# Minibinder design review: 3-deoxy-D-manno-octulosonic acid kinase

The target was 3-deoxy-D-manno-octulosonic acid kinase from Xylella fastidiosa.

Target sequence: MVAFDANEILTPFCEGHREGAILFDCQRLRQVEYGLFVPAWWGGRAHAVSEGGRGSAWFVEASFGNAVLRQYRRGGMIAMLNRDRYFWCGGHRTRSVLEFRLMRELISRGLPVPTPLAACYVRYGVQYRAAILMERLEGVSSLAMCVRGNSKETHWEQIGRMISRFHREGLDHADLNAHNILLDQAGQCWLIDFDRGALRIPATKWRERNLARLLRSLLKIRGERSVDAVYRDFERLRRAYDLAWSRGC

Starting binder: MNRAEATAGYKKFLFGIPAITQKYKNEIFDLFIAELDDLDEDADDDDFEDVYEMYIDSTYGYLAQ

Folding the sequences together gives this model.
């Protein structure tokens, strides 16, 4: 067992003949077991999340609070095999352990990120499966849902300021899109889904790639809204982003 | 780097490593392809290069065990 700081513990386990481990927040969870990462184990206390299209996330109602369970899974149409298998190059390099630690680092920097509770992996030779458990944010909707309701009332400026804060800390988000931004009714914002995310030296190229990816996501989900309406909304976000970025020099 | 270049480049690299069994080479390569397939349909050359570089680094990480 390897402890990384006073509040996290890495606990080995076996699942059948296969080895795994659970990395968890020992201030939030007293005991852990692999069942935490299995929707069927929860029975009626787990409910599938339909948004986002992957079918890999679950709301769970636990004694320690409401949580989100996310199984690492690919959404590609062609990869029917290996949808939930990843290249093993060490436990500390698994997607779930990396994401758990990245989320804790971002939180320690004061960034709006859900609190991770536990992450697991199970090794299969040169492959592994993984999952992560985190606290569920209450009273929030994705940006994707917000723009379907009333895109003009969406807090675009607050989103722009938030993304600028993440970029100033060096967070290169691998999949910045409208489903990965959550808002409450007061306009408080969070960023989610840090799979393949990394902390890098801030640079114009990758920051612009993140923003371009978000714009493409908004265009993709626009429905009957015109392209011009999407660009007007994004311009509100972009102006606030640019202003916040310039103030940090 | 386009998708074809990333694919050919990683295949040449991976299959040239004597320390990895043919079975594991096939498994790792299938995971690399699955990663490329998970990219958005409008992925660009930078996205393909990111996956390529990630898998090069992961392969060295695996060998360092």
């Amino acid at each position: 067992m390897v402890a990384f700081d006073a509040n996290e513990i890495l606990t080995p386990f076996c699942e059948g003949h296969r080895e795994g481990a659970i990395l968890f927040d020992c201030q939030r969870l007293r005991q852990v077991e692999y069942g935490l990462f299995v929707p069927a184990w929860w029975g009626g206390r787990a409910h599938a999340v339909s948004e986002g299209g992957r079918g890999s996330a679950w709301f769970v109602e636990a004694s320690f609070g409401n949580a989100v369970l996310r199984q690492y899974r690919r959404g590609g149409m062609i990869a029917m095999l290996n949808r939930d298998r990843y290249f093993w190059c060490g436990g500390h390099r698994t997607r779930s352990v990396l994401e758990f630690r990245l989320m804790r680092e971002l939180i320690s920097r004061g960034l709006p990120v859900p609190t991770p509770l536990a992450a697991c992996y199970v090794r299969y030779g040169v492959q592994y499966r993984a999952a992560i458990l985190m606290e569920r944010l209450e009273g929030v909707s994705s940006l994707a849902m917000c723009v379907r309701g009333n895109s003009k009332e969406t807090h675009w400026e607050q989103i722009g300021r938030m993304i600028s804060r993440f970029h100033r800390e060096g967070l290169d988000h691998a999949d910045l899109n409208a489903h990965n931004i959550l808002l409450d009714q007061a306009g408080q914002c969070w960023l989610i889904d840090f799979d393949r995310g990394a902390l890098r030296i801030p640079a114009t190229k990758w920051r612009e790639r993140n923003l371009a990816r978000l714009l493409r996501s908004l265009l993709k989900i626009r429905g009957e809204r015109s392209v011009d309406a999407v660009y007007r909304d994004f311009e509100r976000l972009r102006r606030a982003y640019d202003l916040a970025w310039s103030r940090g020099c | 780097m386009n998708r074809a270049e990333a694919t050919a480049g990683y295949k040449k690299f991976l299959f040239g490593i004597p320390a990895i069994t043919q079975k594991y080479k096939n498994e790792i390569f299938d995971l690399f392809i699955a990663e490329l397939d998970d990219l958005d349909e409008d992925a660009d050359d930078d996205d393909f290069e990111d996956v390529y570089e990630m898998y090069i680094d992961s392969t060295y990480g695996y060998l360092a065990q």

All structures and binding outcomes here were computed, and none was measured.

## E27→D

Swapping the binder's E27→D, in helix 2, lowered predicted affinity. The glutamate had rested against target V126 and hydrogen-bonded to target Q127. Aspartate kept the charge but only grazed both, probably because it is one carbon shorter. Binder E35 also lost its salt bridge to target R196.

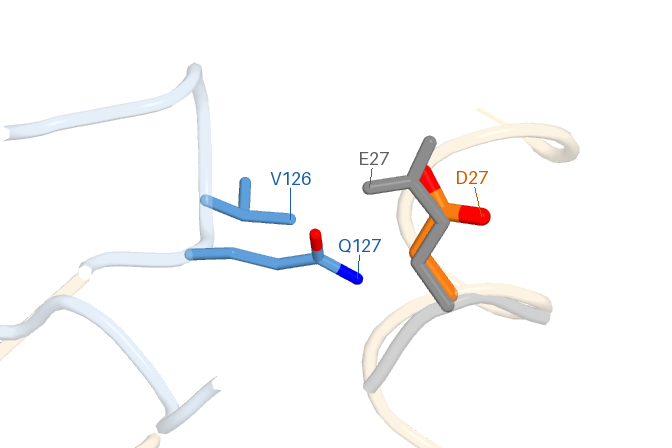
E27→D beside target V126 and Q127, with the old side chain gray, the new one orange and target residues blue. These views use one predicted model apiece and draw its polar contacts as dashes; the description keeps to bonds found in a majority of the models.

## E27→K and D37→N

Predicted affinity was also lower with E27→K and D37→N, both in helix 2. Lysine reached target V126 but made no hydrogen bond to Q127, while N37 kept the aspartate's contact with target I78. Losing the Q127 bond would explain both variants at position 27, although D37→N may have contributed here.

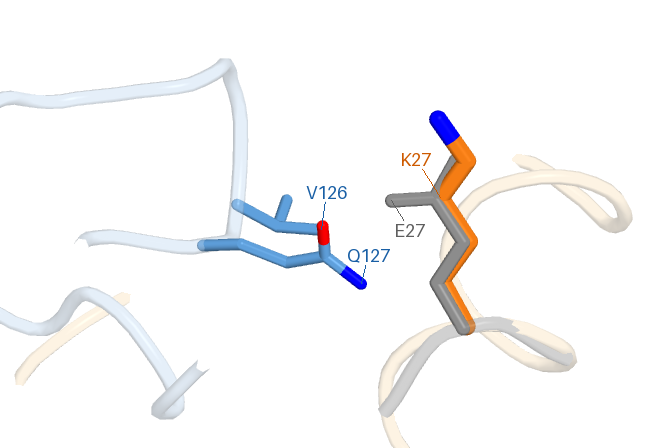
E27→K beside target V126 and Q127.

## S58→A

S58→A, in helix 3, left predicted affinity about the same. Serine had lain against target F87, and alanine touched both F87 and C89. The serine hydroxyl therefore seemed dispensable, and the starting design remained the baseline.

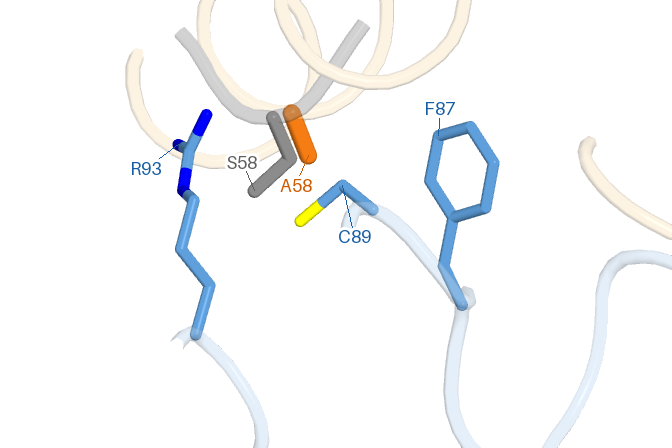
S58→A with target F87, C89 and R93.

## S58→N

With S58→N, predicted affinity was higher. Asparagine kept the serine's contact with target F87, reached C89 and added a hydrogen bond to R93. Alanine had reached C89 without benefit, so the likelier source of the gain was the new bond, which an amide oxygen is well suited to accept from arginine. This variant became the baseline.

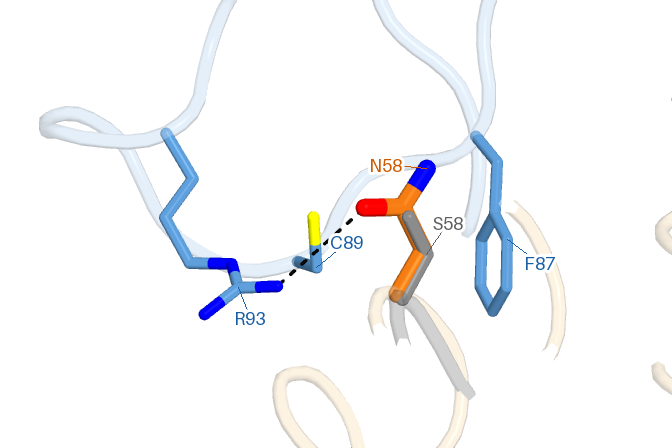
S58→N with target F87, C89 and R93.

## D38→E and D47→W

Combining D38→E in helix 2 with D47→W in helix 3 made little difference to predicted affinity. Position 38 traded a salt bridge with target R54 for one with R74 and kept its hydrogen bond to the G75 backbone. Tryptophan lay against target R209 and R213, where D47 had formed salt bridges. An aromatic face can pair well with arginine and may have compensated, or the swaps may have offset each other. Neither was kept.

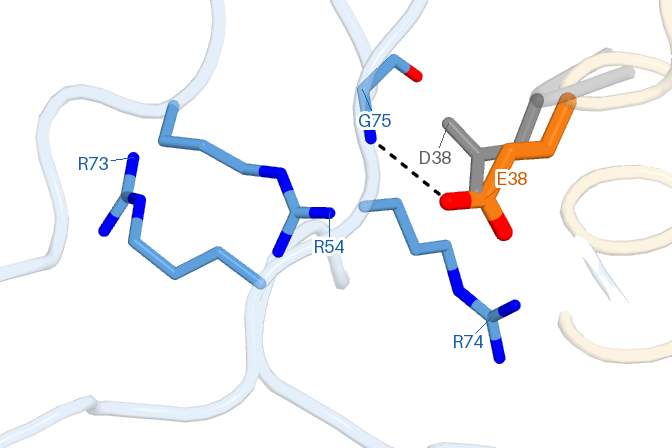
D38→E among target R54, R73, R74 and G75.

## L31→S and G61→N

Predicted affinity was much lower after L31→S in helix 2 and G61→N in helix 3. Leucine had nestled among target N82, R85, Y86, F87 and Q127, whereas serine only hydrogen-bonded to R74. N61 leaned on target R93, which glycine had hardly reached. The hydrogen bonds from binder E27 to Q127 and from the binder D57 backbone to R93 both disappeared. Lost leucine packing was a plausible cause, though this variant could not separate the swaps.

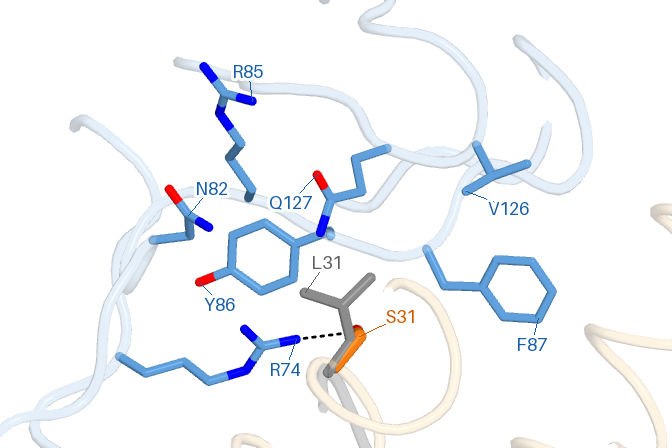
L31→S with target R74, N82, R85, Y86, F87 and Q127.

## I20→L

The conservative loop swap I20→L gave lower predicted affinity. Neither side chain made lasting contact with the target. Elsewhere, binder Y62 picked up target W88 and binder D46 lost its packing against target R209, but the contacts did not clearly explain the decline.

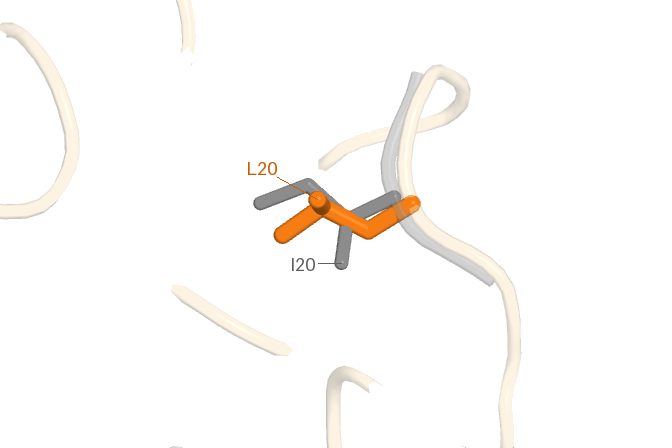
I20→L, with no target residue near enough to be drawn.

## D30→E and Y62→F

Together, D30→E in helix 2 and Y62→F in helix 3 raised predicted affinity. Position 30 only brushed target N82 with either acid, and phenylalanine covered target F87, C89 and V126 just as tyrosine had. Shedding a hydroxyl might suit that nonpolar surface, but the contacts showed no reason for the gain, and neither swap could be credited alone. Both joined N58 in the new baseline.

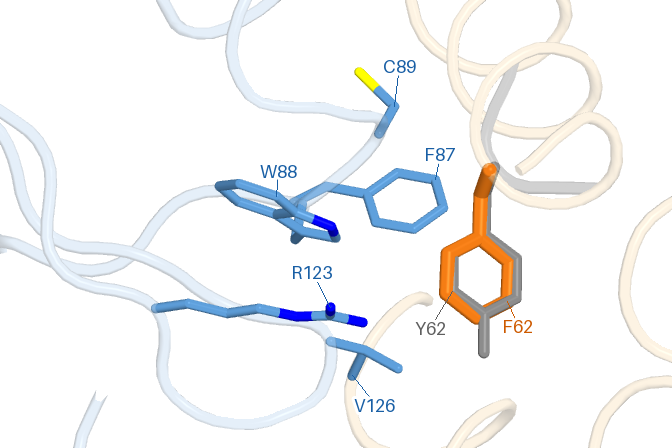
Y62→F with target F87, W88, C89, R123 and V126.

## E35→A and L39→M

The variant with E35→A in helix 2 and L39→M in the following loop had far lower predicted affinity. Alanine gave up the glutamate's salt bridges to target R74 and R95, and methionine lost the leucine's faint contact with R196. Other charges changed partners: binder D47 and D50 lost salt bridges to target R213 and R209, respectively, while binder D40 and D42 gained pairings with R213. Removing an acid from between arginines was the likelier cause, though it was not tested alone.

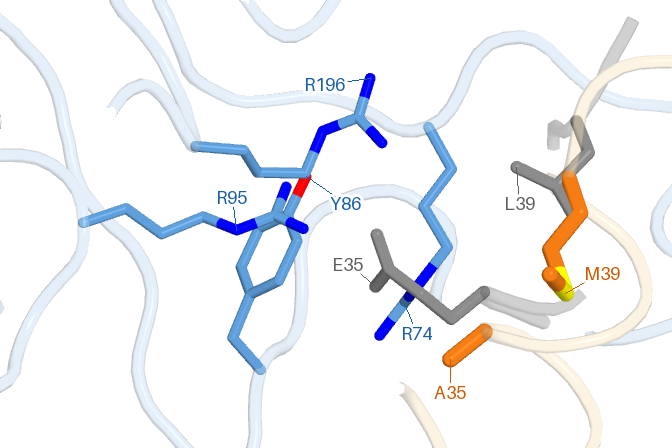
E35→A and L39→M with target R74, Y86, R95 and R196.

## D46→N

Predicted affinity held roughly steady with D46→N in helix 3. The neutral amide stayed against target R209 but lost the salt bridge to K205, and binder Q65 lost its hydrogen bond to target W88. Neither interaction appeared essential. The baseline kept D46.

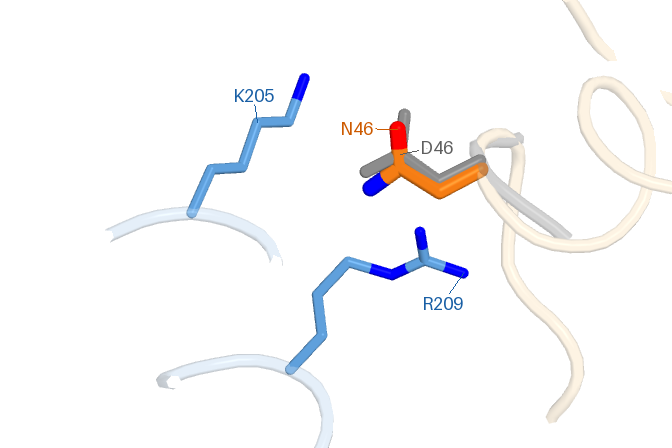
D46→N beside target K205 and R209.

## E30→L

E30→L, in helix 2, left predicted affinity essentially unchanged. Leucine skimmed target N82 as lightly as glutamate had, suggesting that this peripheral position did not need a charge. E30 stayed in the baseline.

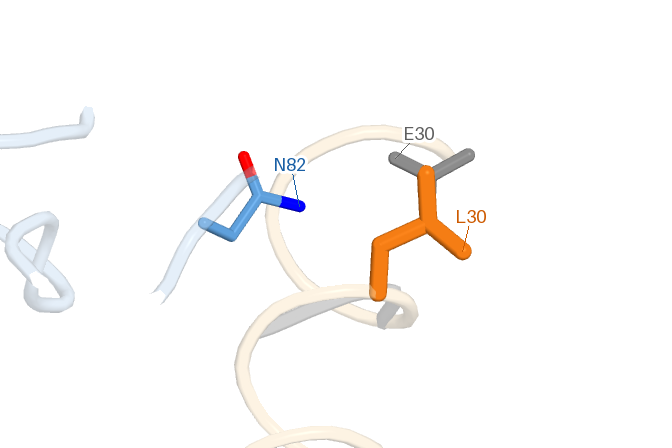
E30→L beside target N82.

## I28→Y and T59→E

Pairing I28→Y in helix 2 with T59→E in helix 3 sent predicted affinity sharply lower. In the baseline, I28 had touched target F87 and V126, and T59 had also met F87. The variant could not be placed reliably on the target, so its contacts were unknown. Either a bulky ring or a charge beside F87 could have disrupted the fit.

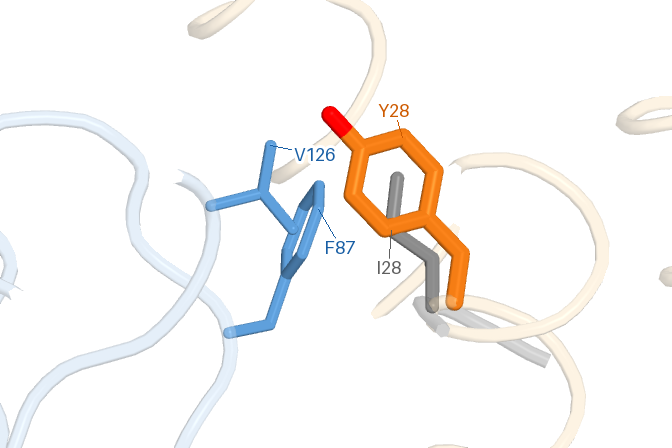
I28→Y with target F87 and V126.

## I28→V and T59→E

Predicted affinity was again far lower with I28→V and T59→E, and the binding mode was again uncertain. Valine is slightly smaller than isoleucine, so excess bulk at position 28 could not explain both variants. Suspicion fell on the shared glutamate, which would be costly to bury against target F87, although position 28 might also have tolerated neither replacement.

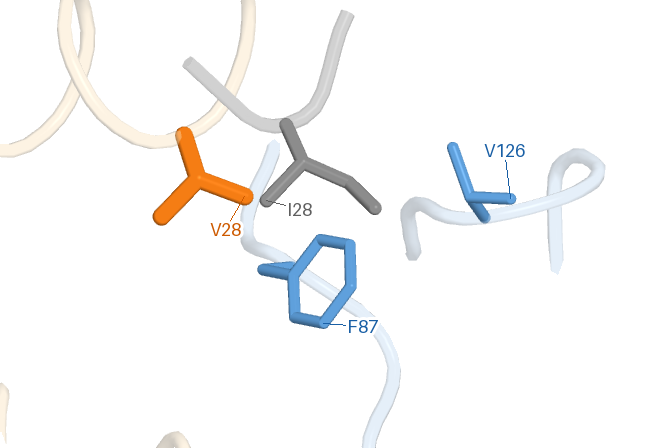
I28→V with target F87 and V126.

## L31→G

On its own, L31→G made predicted affinity much lower. The leucine's contacts with target N82, R85, Y86, F87 and Q127 vanished, leaving a glancing approach to R74. As in the serine variant, binder E27 lost its hydrogen bond to Q127. Glycine may also have loosened helix 2, but both variants fitted a need for a substantial hydrophobic side chain here.

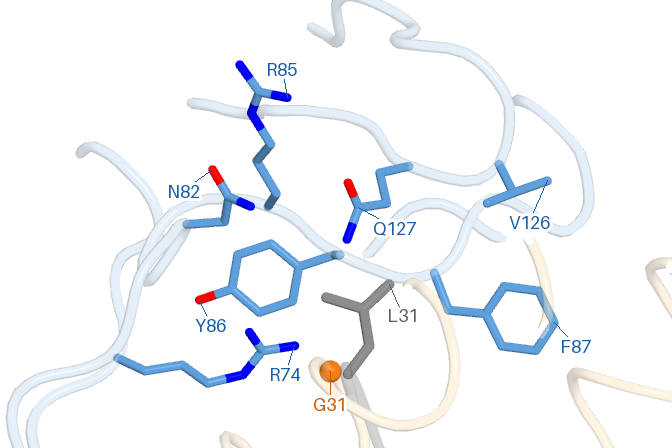
L31→G with target R74, N82, R85, Y86, F87 and Q127.

## L31→M and E35→D

L31→M with E35→D, both in helix 2, lowered predicted affinity. Methionine preserved most of the leucine's contacts, losing target N82 and gaining V126, and aspartate still paired with R74 and R95. Binder D47 and D50 lost their salt bridges to target R213 and R209, respectively, while binder D40 gained bridges to R213 and R216. Retaining hydrophobic bulk and charge probably made this decline milder than the earlier ones at these positions, but either swap could have caused it.

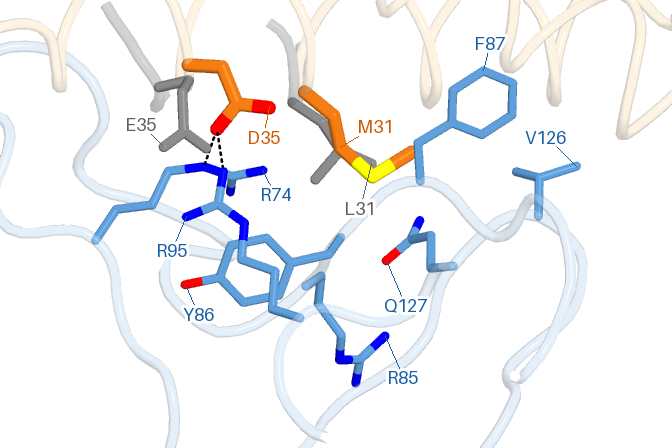
L31→M and E35→D with target R74, R85, Y86, F87, R95, V126 and Q127.

## D46→N and F62→V

A large fall in predicted affinity followed D46→N with F62→V, both in helix 3. N46 again lost the salt bridge to target K205, but that swap alone had made little difference, which pointed to F62→V. Valine touched target F87 and C89 without reaching V126, and the binder D57 backbone lost its hydrogen bond to target R93. An aromatic ring seemed necessary to span this patch.

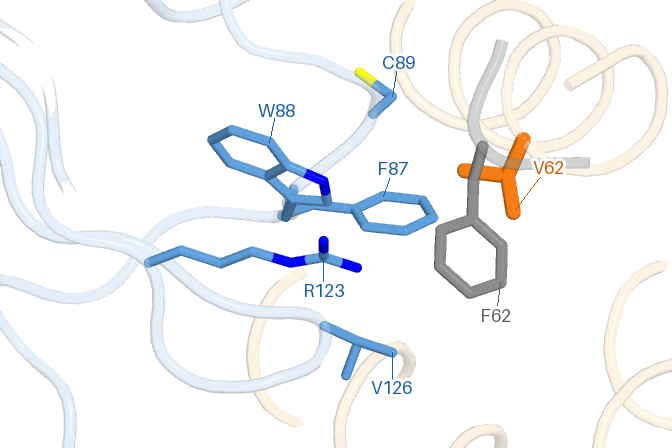
F62→V with target F87, W88, C89, R123 and V126.

## E35→A and T59→Q

With E35→A in helix 2 and T59→Q in helix 3, predicted affinity was far lower, and no dependable model of the complex emerged. The swaps removed the acid that had paired with target R74 and R95 and lengthened the side chain beside target F87. Glutamine is neutral, so any problem common to the position 59 replacements was more likely size or shape than charge alone. However, E35→A had already appeared in a sharp decline and might have sufficed.

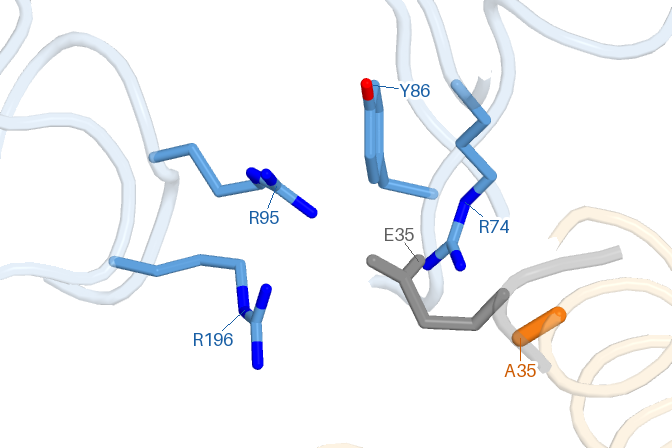
E35→A with target R74, Y86, R95 and R196.

## The best design

The best design carried D30→E, S58→N and Y62→F. Its predicted affinity was far higher than that of the starting binder, and its interface was modelled with confidence.

Final binder: MNRAEATAGYKKFLFGIPAITQKYKNEIFELFIAELDDLDEDADDDDFEDVYEMYIDNTYGFLAQ

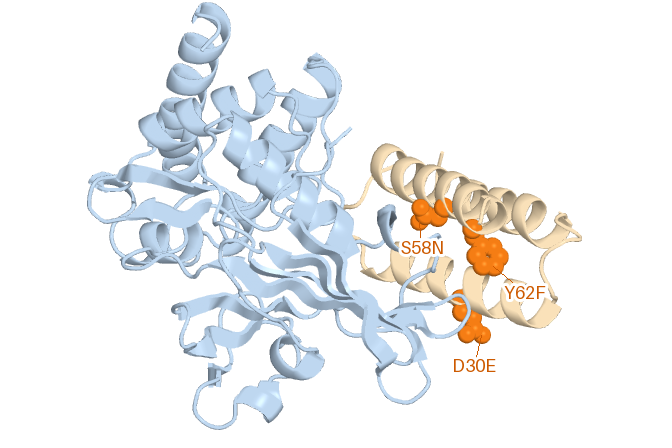
The final complex, with the target pale blue, the binder pale orange and side chains changed from the start as orange spheres.

## What this target wants from a binder

The predictions favored nonpolar packing around target F87 and V126. The best-supported needs were hydrophobic bulk at binder position 31, ideally leucine, and an aromatic ring at 62, with phenylalanine in the best design. I28 and T59 completed this patch and looked worth preserving, although neither was changed alone.

Among the binder's polar positions, the predictions favored glutamate at 27 to reach target Q127, asparagine at 58 to bond with R93, and probably an acid at 35 for R74 and R95. Binder acids also faced target K205, R209, R213 and R216, but not every salt bridge mattered. Positions 30 and 46 tolerated neutral replacements, and 38 and 47 tolerated a joint change.

The predictions argued against small residues at 31 or 62, a shorter acid at 27 and, less certainly, alanine at 35 or long polar side chains at 59. They also favored keeping I20, even though it made no lasting contact with the target.